The target is an SLH domain-containing protein from Cytobacillus.

Target sequence: MKKLFLNMISIISFAPFITQVTQADVTNNLRKLKDYSWFNAYLQNEIYRNLIIHNVRVRNVIGEFNEKRFNHGSYQKKMDKKLNTVLLNEEIRTNV

Starting nanobody, numbered sequentially like the target: EVQLVESGGGLVQAGGSLRLSCVASGITLSELFSAWYRQPPGNERDWVATIGRVTTLYADSVKGRFTVSRDNAKNTLYLQMNSLEPEDTATYYCWDGGSRIWGQGTLVTVSS

A model of the two together, with the target as the first chain:
């Protein structure tokens, strides 16, 4: 198994904090959340869409959402707030 | 032509208040990310406050004293600054995450 050296350093730095969420969890939640208008608002923004697709911190938040509660309005507000917060923090971290 | 124009800066005594405005023209301010940054004299630009779709975030140094808000009908971002301290002296810049452009800045000077 060969990783790029710089990628290995980045992956190693985050791997212990990411391992409780699988790519299957993220993919399943993304597929279901696409049906909600509040989530699609993030996907219409190119920068946020790229973070949702590629950023491990953002994907971990999405993967942690409990799909059994997706149709509850109060839970949707909680998910929206958590997602908005992680997206804003990643923009702040990377903005020069 | 696309631009962000900040206003409302000036000289104020410590403990005072100012309200900064950032008016966008040629673009619509991103409802997903708009922010204030500041650059103290001789220092790097620091993040101050961000307003997103449903959440606002503040730097620890301004939390409780500054309030960011957005008026979408006026295409304007605001920063209400209360209990100003000399350490708040800086040029304040507006940032739009959608277009990824900066304003030209407005100077705030807080005297003791």
């Amino acid at each position: 198994m060969k990783k790029l050296f710089l990628n290995m350093i980045s992956i190693i730095s985050f791997a212990p904090f990411i391992t409780q969420v699988t790519q299957a969890d993220v993919t399943n939640n993304l597929r279901k959340l696409k049906d909600y208008s509040w989530f699609n608002a993030y996907l219409q923004n190119e920068i946020y869409r790229n973070l949702i697709i590629h950023n491990v911190r953002v994907r971990n938040v999405i993967g942690e959402f409990n799909e059994k509660r997706f149709n509850h309005g109060s839970y949707q507000k909680k998910m929206d707030k958590k997602l908005n917060t992680v997206l804003l923090n990643e923009e702040i971290r990377t903005n020069v | 032509e696309v631009q962000l124009v900040e206003s409302g800066g000036g000289l104020v005594q410590a403990g005072g208040s100012l309200r900064l405005s950032c008016v966008a023209s040629g673009i619509t301010l991103s409802e997903l990310f708009s922010a204030w940054y500041r650059q103290p004299p001789g220092n790097e630009r620091d993040w101050v406050a961000t307003i997103g779709r449903v959440t606002t975030l503040y730097a620890d140094s301004v939390k409780g004293r500054f309030t960011v808000s957005r008026d979408n009908a006026k295409n304007t971002l605001y920063l209400q600054m209360n209990s100003l301290e000399p350490e708040d002296t800086a040029t304040y810049y507006c940032w739009d995450g959608g277009s990824r452009i900066w304003g030209q800045g407005t100077l705030v000077t807080v005297s003791s």

Every structure and every change in binding described here is a computed prediction, and none has been measured.

The first mutant, R53L/R100Y, is a far poorer predicted binder than the starting design. In CDR2, R53 lies against the target's W38, forms a salt bridge with its D80 and has a backbone hydrogen bond to its N84. In CDR3, R100 touches target I47 and pairs with E91. The mutant cannot be placed reliably on the target, plausibly because neutral side chains cannot keep either salt bridge.

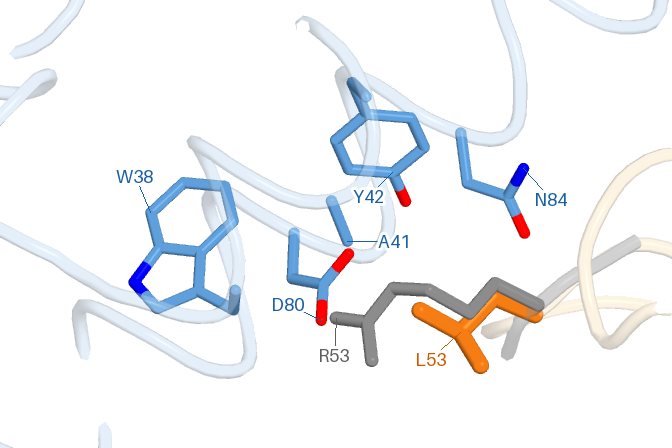
R53L laid onto the earlier design's pose near target W38, Y42 and D80, with the old side chain gray, the new one orange and target residues blue. Throughout, dashed lines are the polar contacts of just the one model drawn; the text counts only contacts that most of the models share.

With R53F/G97I, the modelled interface deteriorates sharply, leaving no dependable binding geometry. Phenylalanine offers no charge to the target's D80, while isoleucine adds bulk where the CDR3 glycine only grazes target I47. Either edit could be responsible.

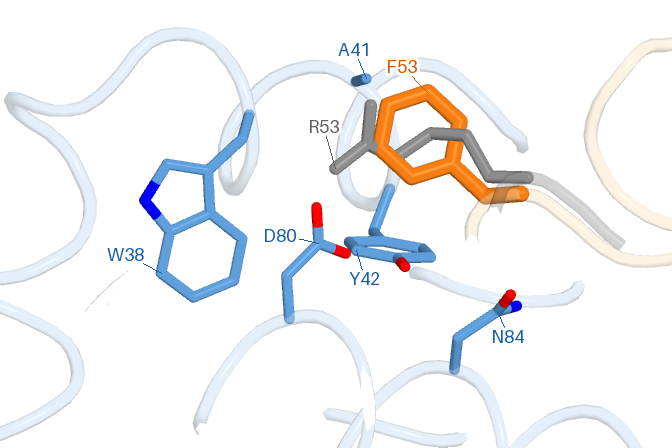
R53F superposed on the earlier pose, with target W38, Y42, D80 and N84.

F33A/G52D also gives a much poorer predicted binder, with no settled position on the target. F33, in CDR1, covers the target's L88, E91 and I92, a reach alanine lacks. G52, in CDR2, just brushes target N84 and L88, so an aspartate there may push a charge against a partly hydrophobic surface.

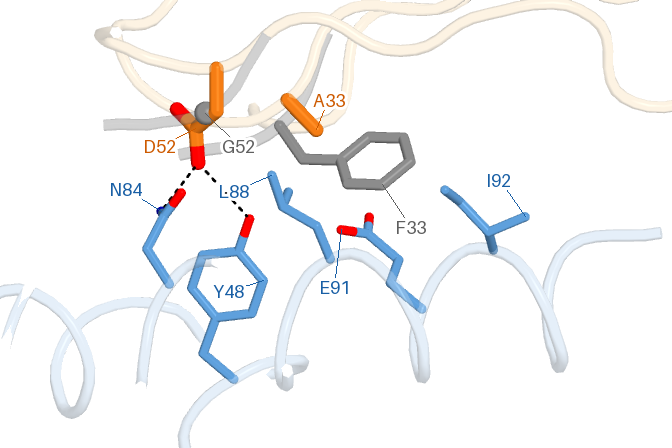
F33A/G52D with target N84, L88, E91 and I92.

The modelled interface deteriorates greatly under T55P/W95F, and the complex becomes uncertain. T55, in CDR2, rests on the target's N84 and hydrogen-bonds to it through the backbone. Proline has no amide hydrogen and restricts the loop, which could disrupt that arrangement. In CDR3, phenylalanine replaces the tryptophan that meets target N95 with a smaller, wholly nonpolar ring.

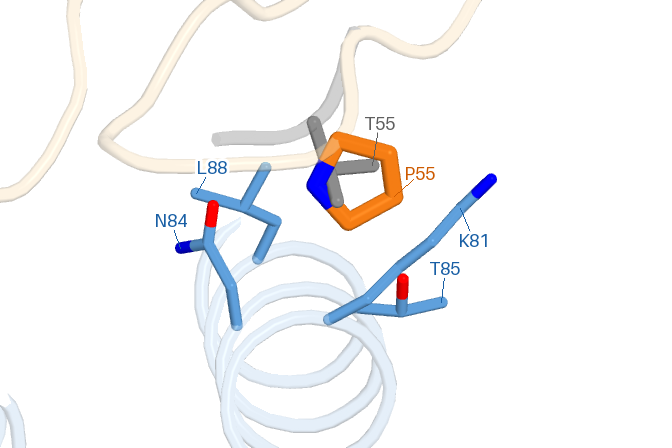
T55P placed on the earlier pose beside target K81, N84, T85 and L88.

L32I/L57S is a far poorer predicted binder, too. L32, in CDR1, nestles among the target's Y42, N45 and Y48, with a backbone hydrogen bond to Y48, and L57, in CDR2, leans on target L88. No reliable complex emerges to inspect, but isoleucine branches closer to the backbone and may fit less well, while serine gives up hydrophobic surface.

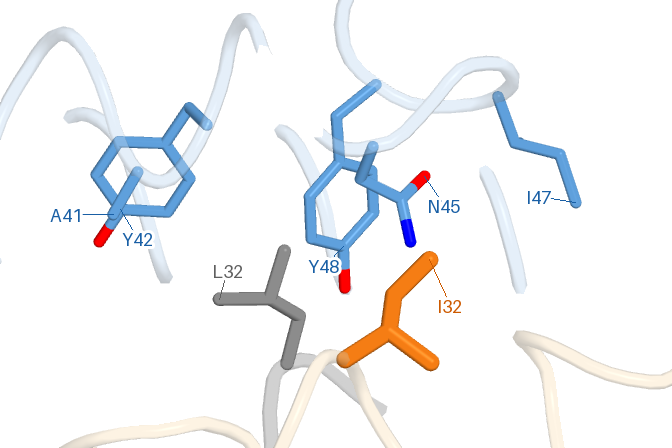
L32I overlaid on the earlier pose among target Y42, N45 and Y48.

With T55S/W95Y, the modelled interface improves. S55 keeps threonine's contact and backbone hydrogen bond with target N84, and adds hydrogen bonds to T85 and the backbone of K81. The binder's Y95 meets the target's N95 as tryptophan did. Nearby, binder R53 now touches and hydrogen-bonds to target Y42. These added polar contacts may explain the gain, though the two edits cannot be judged separately. This mutant becomes the working design.

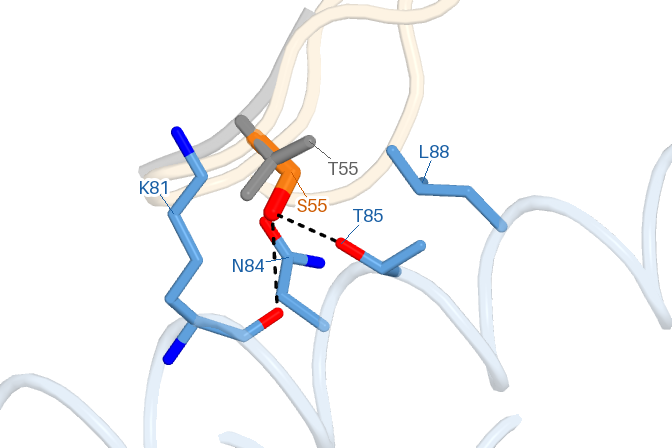
T55S with target K81, N84, T85 and L88.

F33K/V54Y makes a poorer predicted binder than the working design. K33 forms a salt bridge with target E91 and still touches L88, but no longer reaches I92. In CDR2, V54 sits against the target's D80, K81 and N84. Tyrosine there gains a hydrogen bond to D80 but gives up N84, backbone bond included. Elsewhere, binder L32 trades target N45 for A41 and a backbone bond to N84, and binder R53 loses target Y42. The new polar bonds apparently do not repay the lost fit.

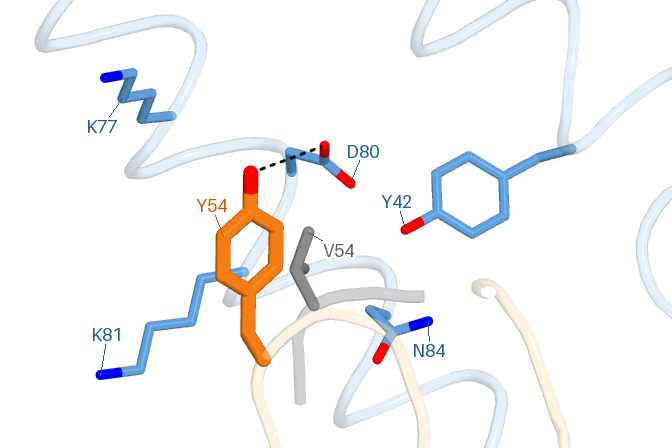
V54Y near target D80, K81 and N84.

L32S/V54I causes a large deterioration of the modelled interface, and the binder's placement is unresolved. Serine is too small and polar to replace leucine against the target's Y42 and Y48, which seems the likelier problem. Even so, isoleucine's extra carbon could crowd the site by target D80, K81 and N84.

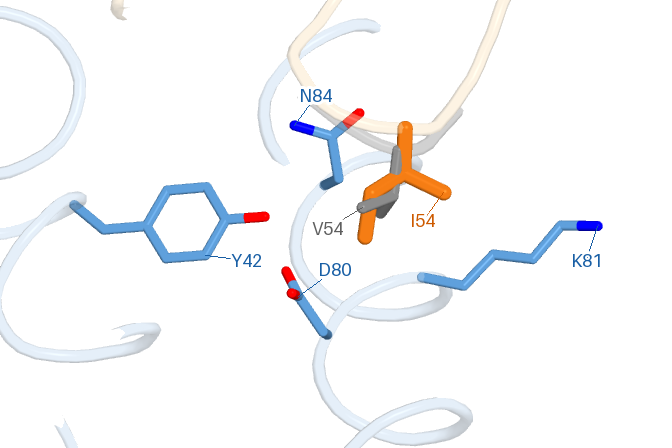
V54I alongside target Y42, D80, K81 and N84.

The L32F/V54L mutant is a poorer predicted binder. F32 keeps the target's Y42 and Y48, along with the backbone bond, and exchanges N45 for A41. L54 keeps target D80, K81 and the backbone bond to N84, but no longer nestles against N84. Binder S55 also stops resting on that asparagine, while gaining a hydrogen bond to it. A looser fit around target N84 is a possible cause.

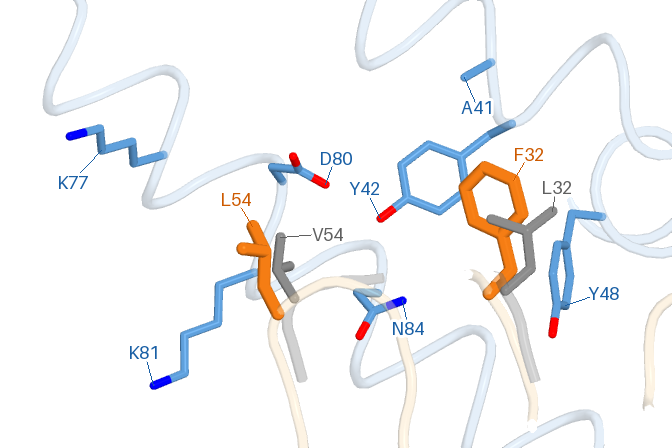
L32F/V54L with target A41, Y42, Y48, D80, K81 and N84.

For V54K/Y95F, the modelled interface deteriorates severely and no trustworthy arrangement is found. Lysine might in principle pair with target D80, but it would also bring a long, positive side chain close to target K81. Phenylalanine removes the hydroxyl from the ring facing target N95, and that may contribute.

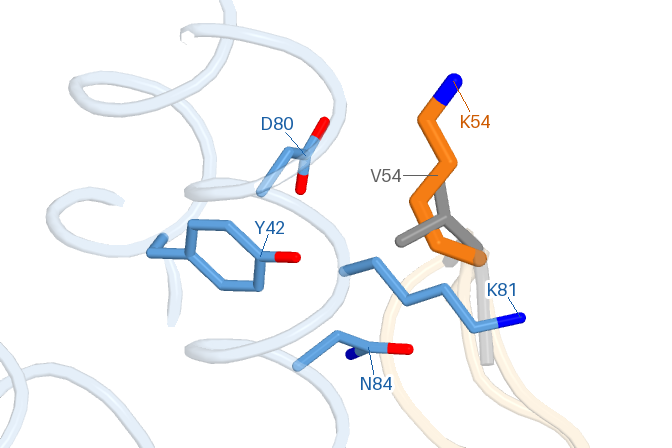
V54K beside target D80, K81 and N84.

F33T/V54L yields a poorer predicted binder. T33 hydrogen-bonds to the target's Y48 and E91 but abandons L88 and I92. Binder residues 54 and 55 again lose their close fit against target N84, and R53 loses its backbone bond to N84 and its packing with Y42. A new salt bridge from binder R100 to target E46 does not rescue the mutant. Both V54L mutants loosen the hold on N84, which suggests that leucine suits this spot less well than valine.

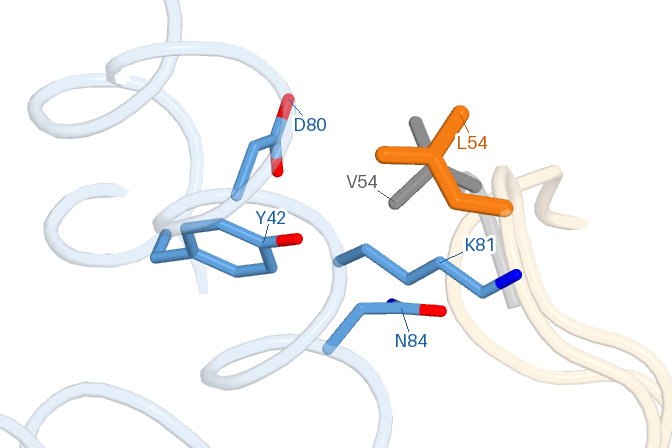
V54L with target Y42, D80, K81 and N84.

S55W/Y95T is a much poorer predicted binder and has no well-defined complex. Tryptophan puts a large ring where serine's small hydroxyl side chain sits among the target's K81, N84 and T85, probably crowding them. Threonine at binder position 95 may be too short to reach target N95.

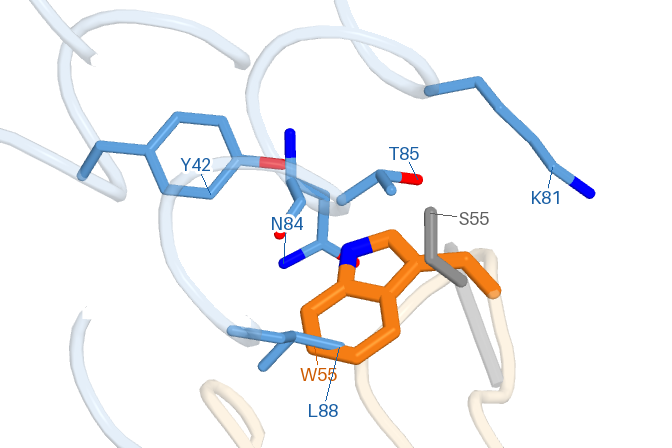
S55W laid onto the earlier pose near target K81, N84, T85 and L88.

The modelled interface likewise deteriorates heavily with L32G/S55R, leaving the binding mode in doubt. Glycine removes the side chain that fills the space by target Y42, N45 and Y48. Arginine brings length and positive charge to serine's compact site, near the target's K81 and K82.

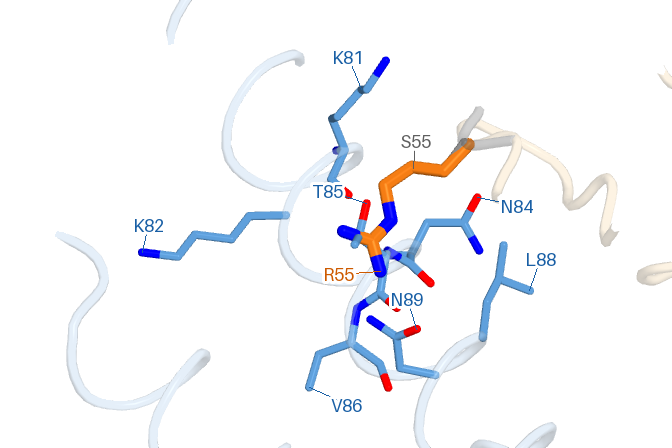
S55R superposed on the earlier pose, with target K81, K82, N84 and T85.

E31T/S34T gives a better predicted binder. Neither CDR1 position makes a consistent contact with the target before or after the edits, so the contacts do not explain the gain. The threonines flank binder L32 and F33 and might help hold them in place, but that is conjecture. Both edits join the working design.

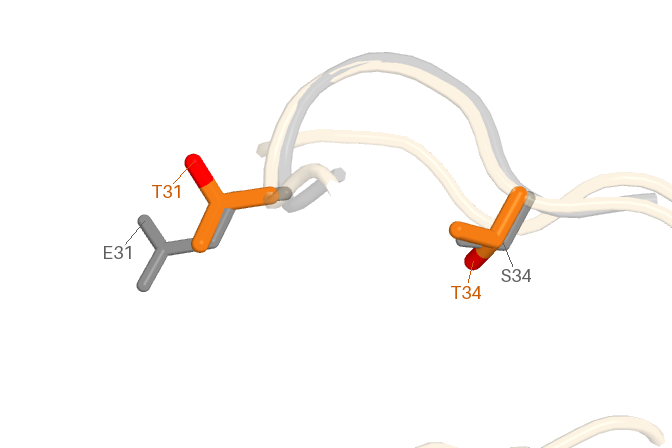
E31T/S34T, with no target residue close enough to be drawn.

Under G52S/R100Y, the modelled interface deteriorates steeply and the docking is unreliable. Even serine may be too large where glycine skims the target's N84 and L88. R100 touches target I47 in the working design but no longer pairs with E91, so the loss of that salt bridge cannot explain this result.

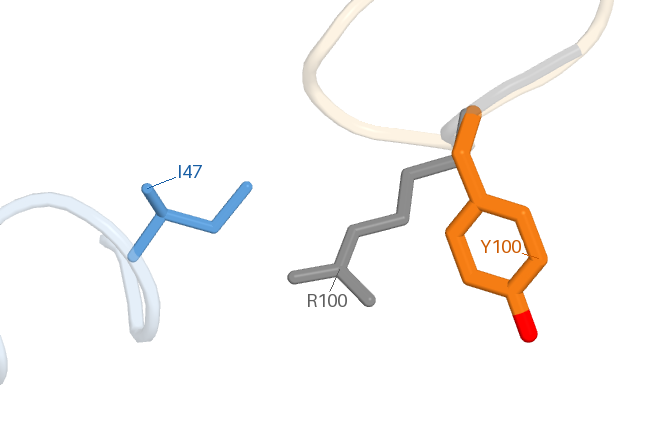
R100Y placed on the earlier pose next to target I47.

L32F/S55T improves the modelled interface. In the working design at this stage, L32 touches only the target's N45 and Y48. Phenylalanine extends to A41 and Y42 as well and preserves the backbone bond to Y48. Restoring T55 gives up serine's hydrogen bonds to target K81 and T85, but keeps the hold on N84 and adds packing against T85. Broader packing seems to be the benefit. The result also points to V54L as the liability in L32F/V54L, although the backgrounds differ. This pair is carried forward.

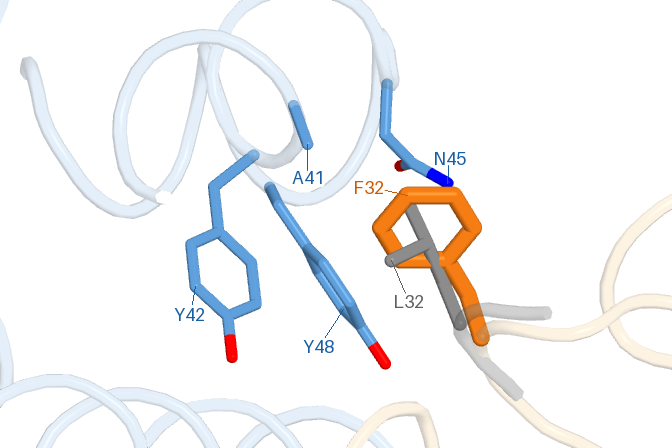
L32F among target A41, Y42, N45 and Y48.

F33P/Y95G produces a far poorer predicted binder that cannot be positioned with confidence. It removes both the ring covering target L88, E91 and I92 and the ring meeting target N95. Proline and glycine may also distort their loops.

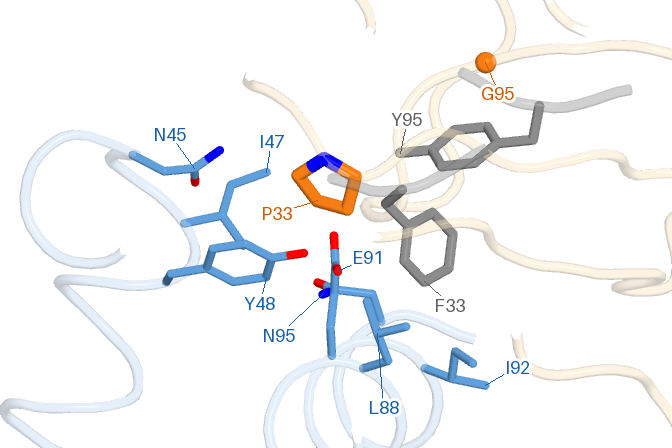
F33P/Y95G with target L88, E91, I92 and N95.

With L57V/Y95W, the modelled interface deteriorates by a wide margin. V57 still touches target L88, but W95 makes no lasting contact with the target. Binder F32 also loses target Y42, and F33 loses I92. Tryptophan did reach target N95 in the starting design, so its fit seems to depend on its surroundings, and the shorter valine may alter how the whole binder sits.

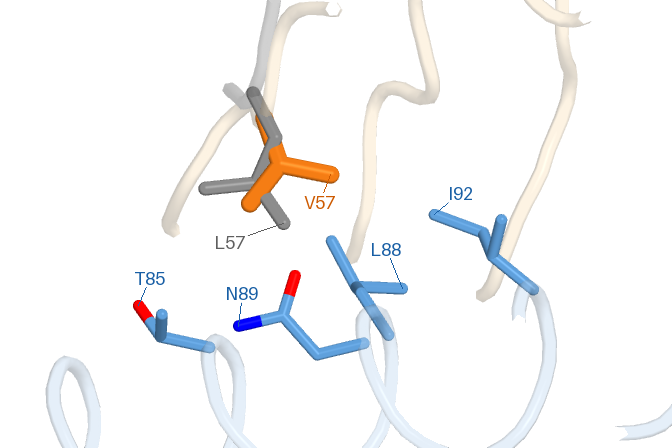
L57V near target T85, L88, N89 and I92.

The best design overall carries E31T/L32F/S34T/W95Y, with position 55 back at its original threonine. It is a far better predicted binder than the start, although its modelled interface is only moderately certain.

Final sequence: EVQLVESGGGLVQAGGSLRLSCVASGITLSTFFTAWYRQPPGNERDWVATIGRVTTLYADSVKGRFTVSRDNAKNTLYLQMNSLEPEDTATYYCYDGGSRIWGQGTLVTVSS

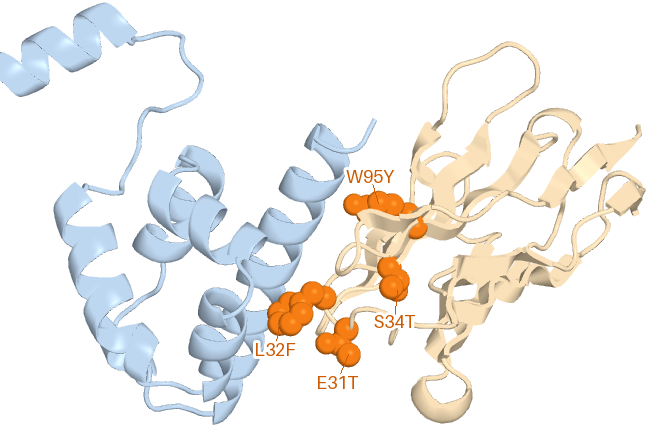
The whole final complex, with the target pale blue, the binder pale orange and side chains that differ from the start as orange spheres.

Because edits always came in pairs, preferences at single positions are inferences. The predictions favor large hydrophobic side chains in CDR1: phenylalanine, or the original leucine, at binder position 32 against the target's Y42, N45 and Y48, and phenylalanine at 33 over its L88, E91 and I92. Binder W47, T50 and L57 complete the cover of target L88 and I92, and threonines at 31 and 34 appear helpful without direct contact.

In CDR2, the predictions favor glycine at 52, arginine at 53 to engage target D80 and Y42, and compact valine at 54. Serine or threonine suits 55, preserving the backbone hydrogen bonding to target N84. In CDR3, they favor the binder's Y95 against the target's N95, and retaining R100 beside target I47.

The changes to avoid, as far as these predictions go, are removing the charge at binder position 53, enlarging 52, 54 or 55 around target N84, and shrinking 32, 33, 57 or 95. Mutants that trade the hydrophobic cover of position 33 for a salt bridge or hydrogen bonds also come out as poorer predicted binders.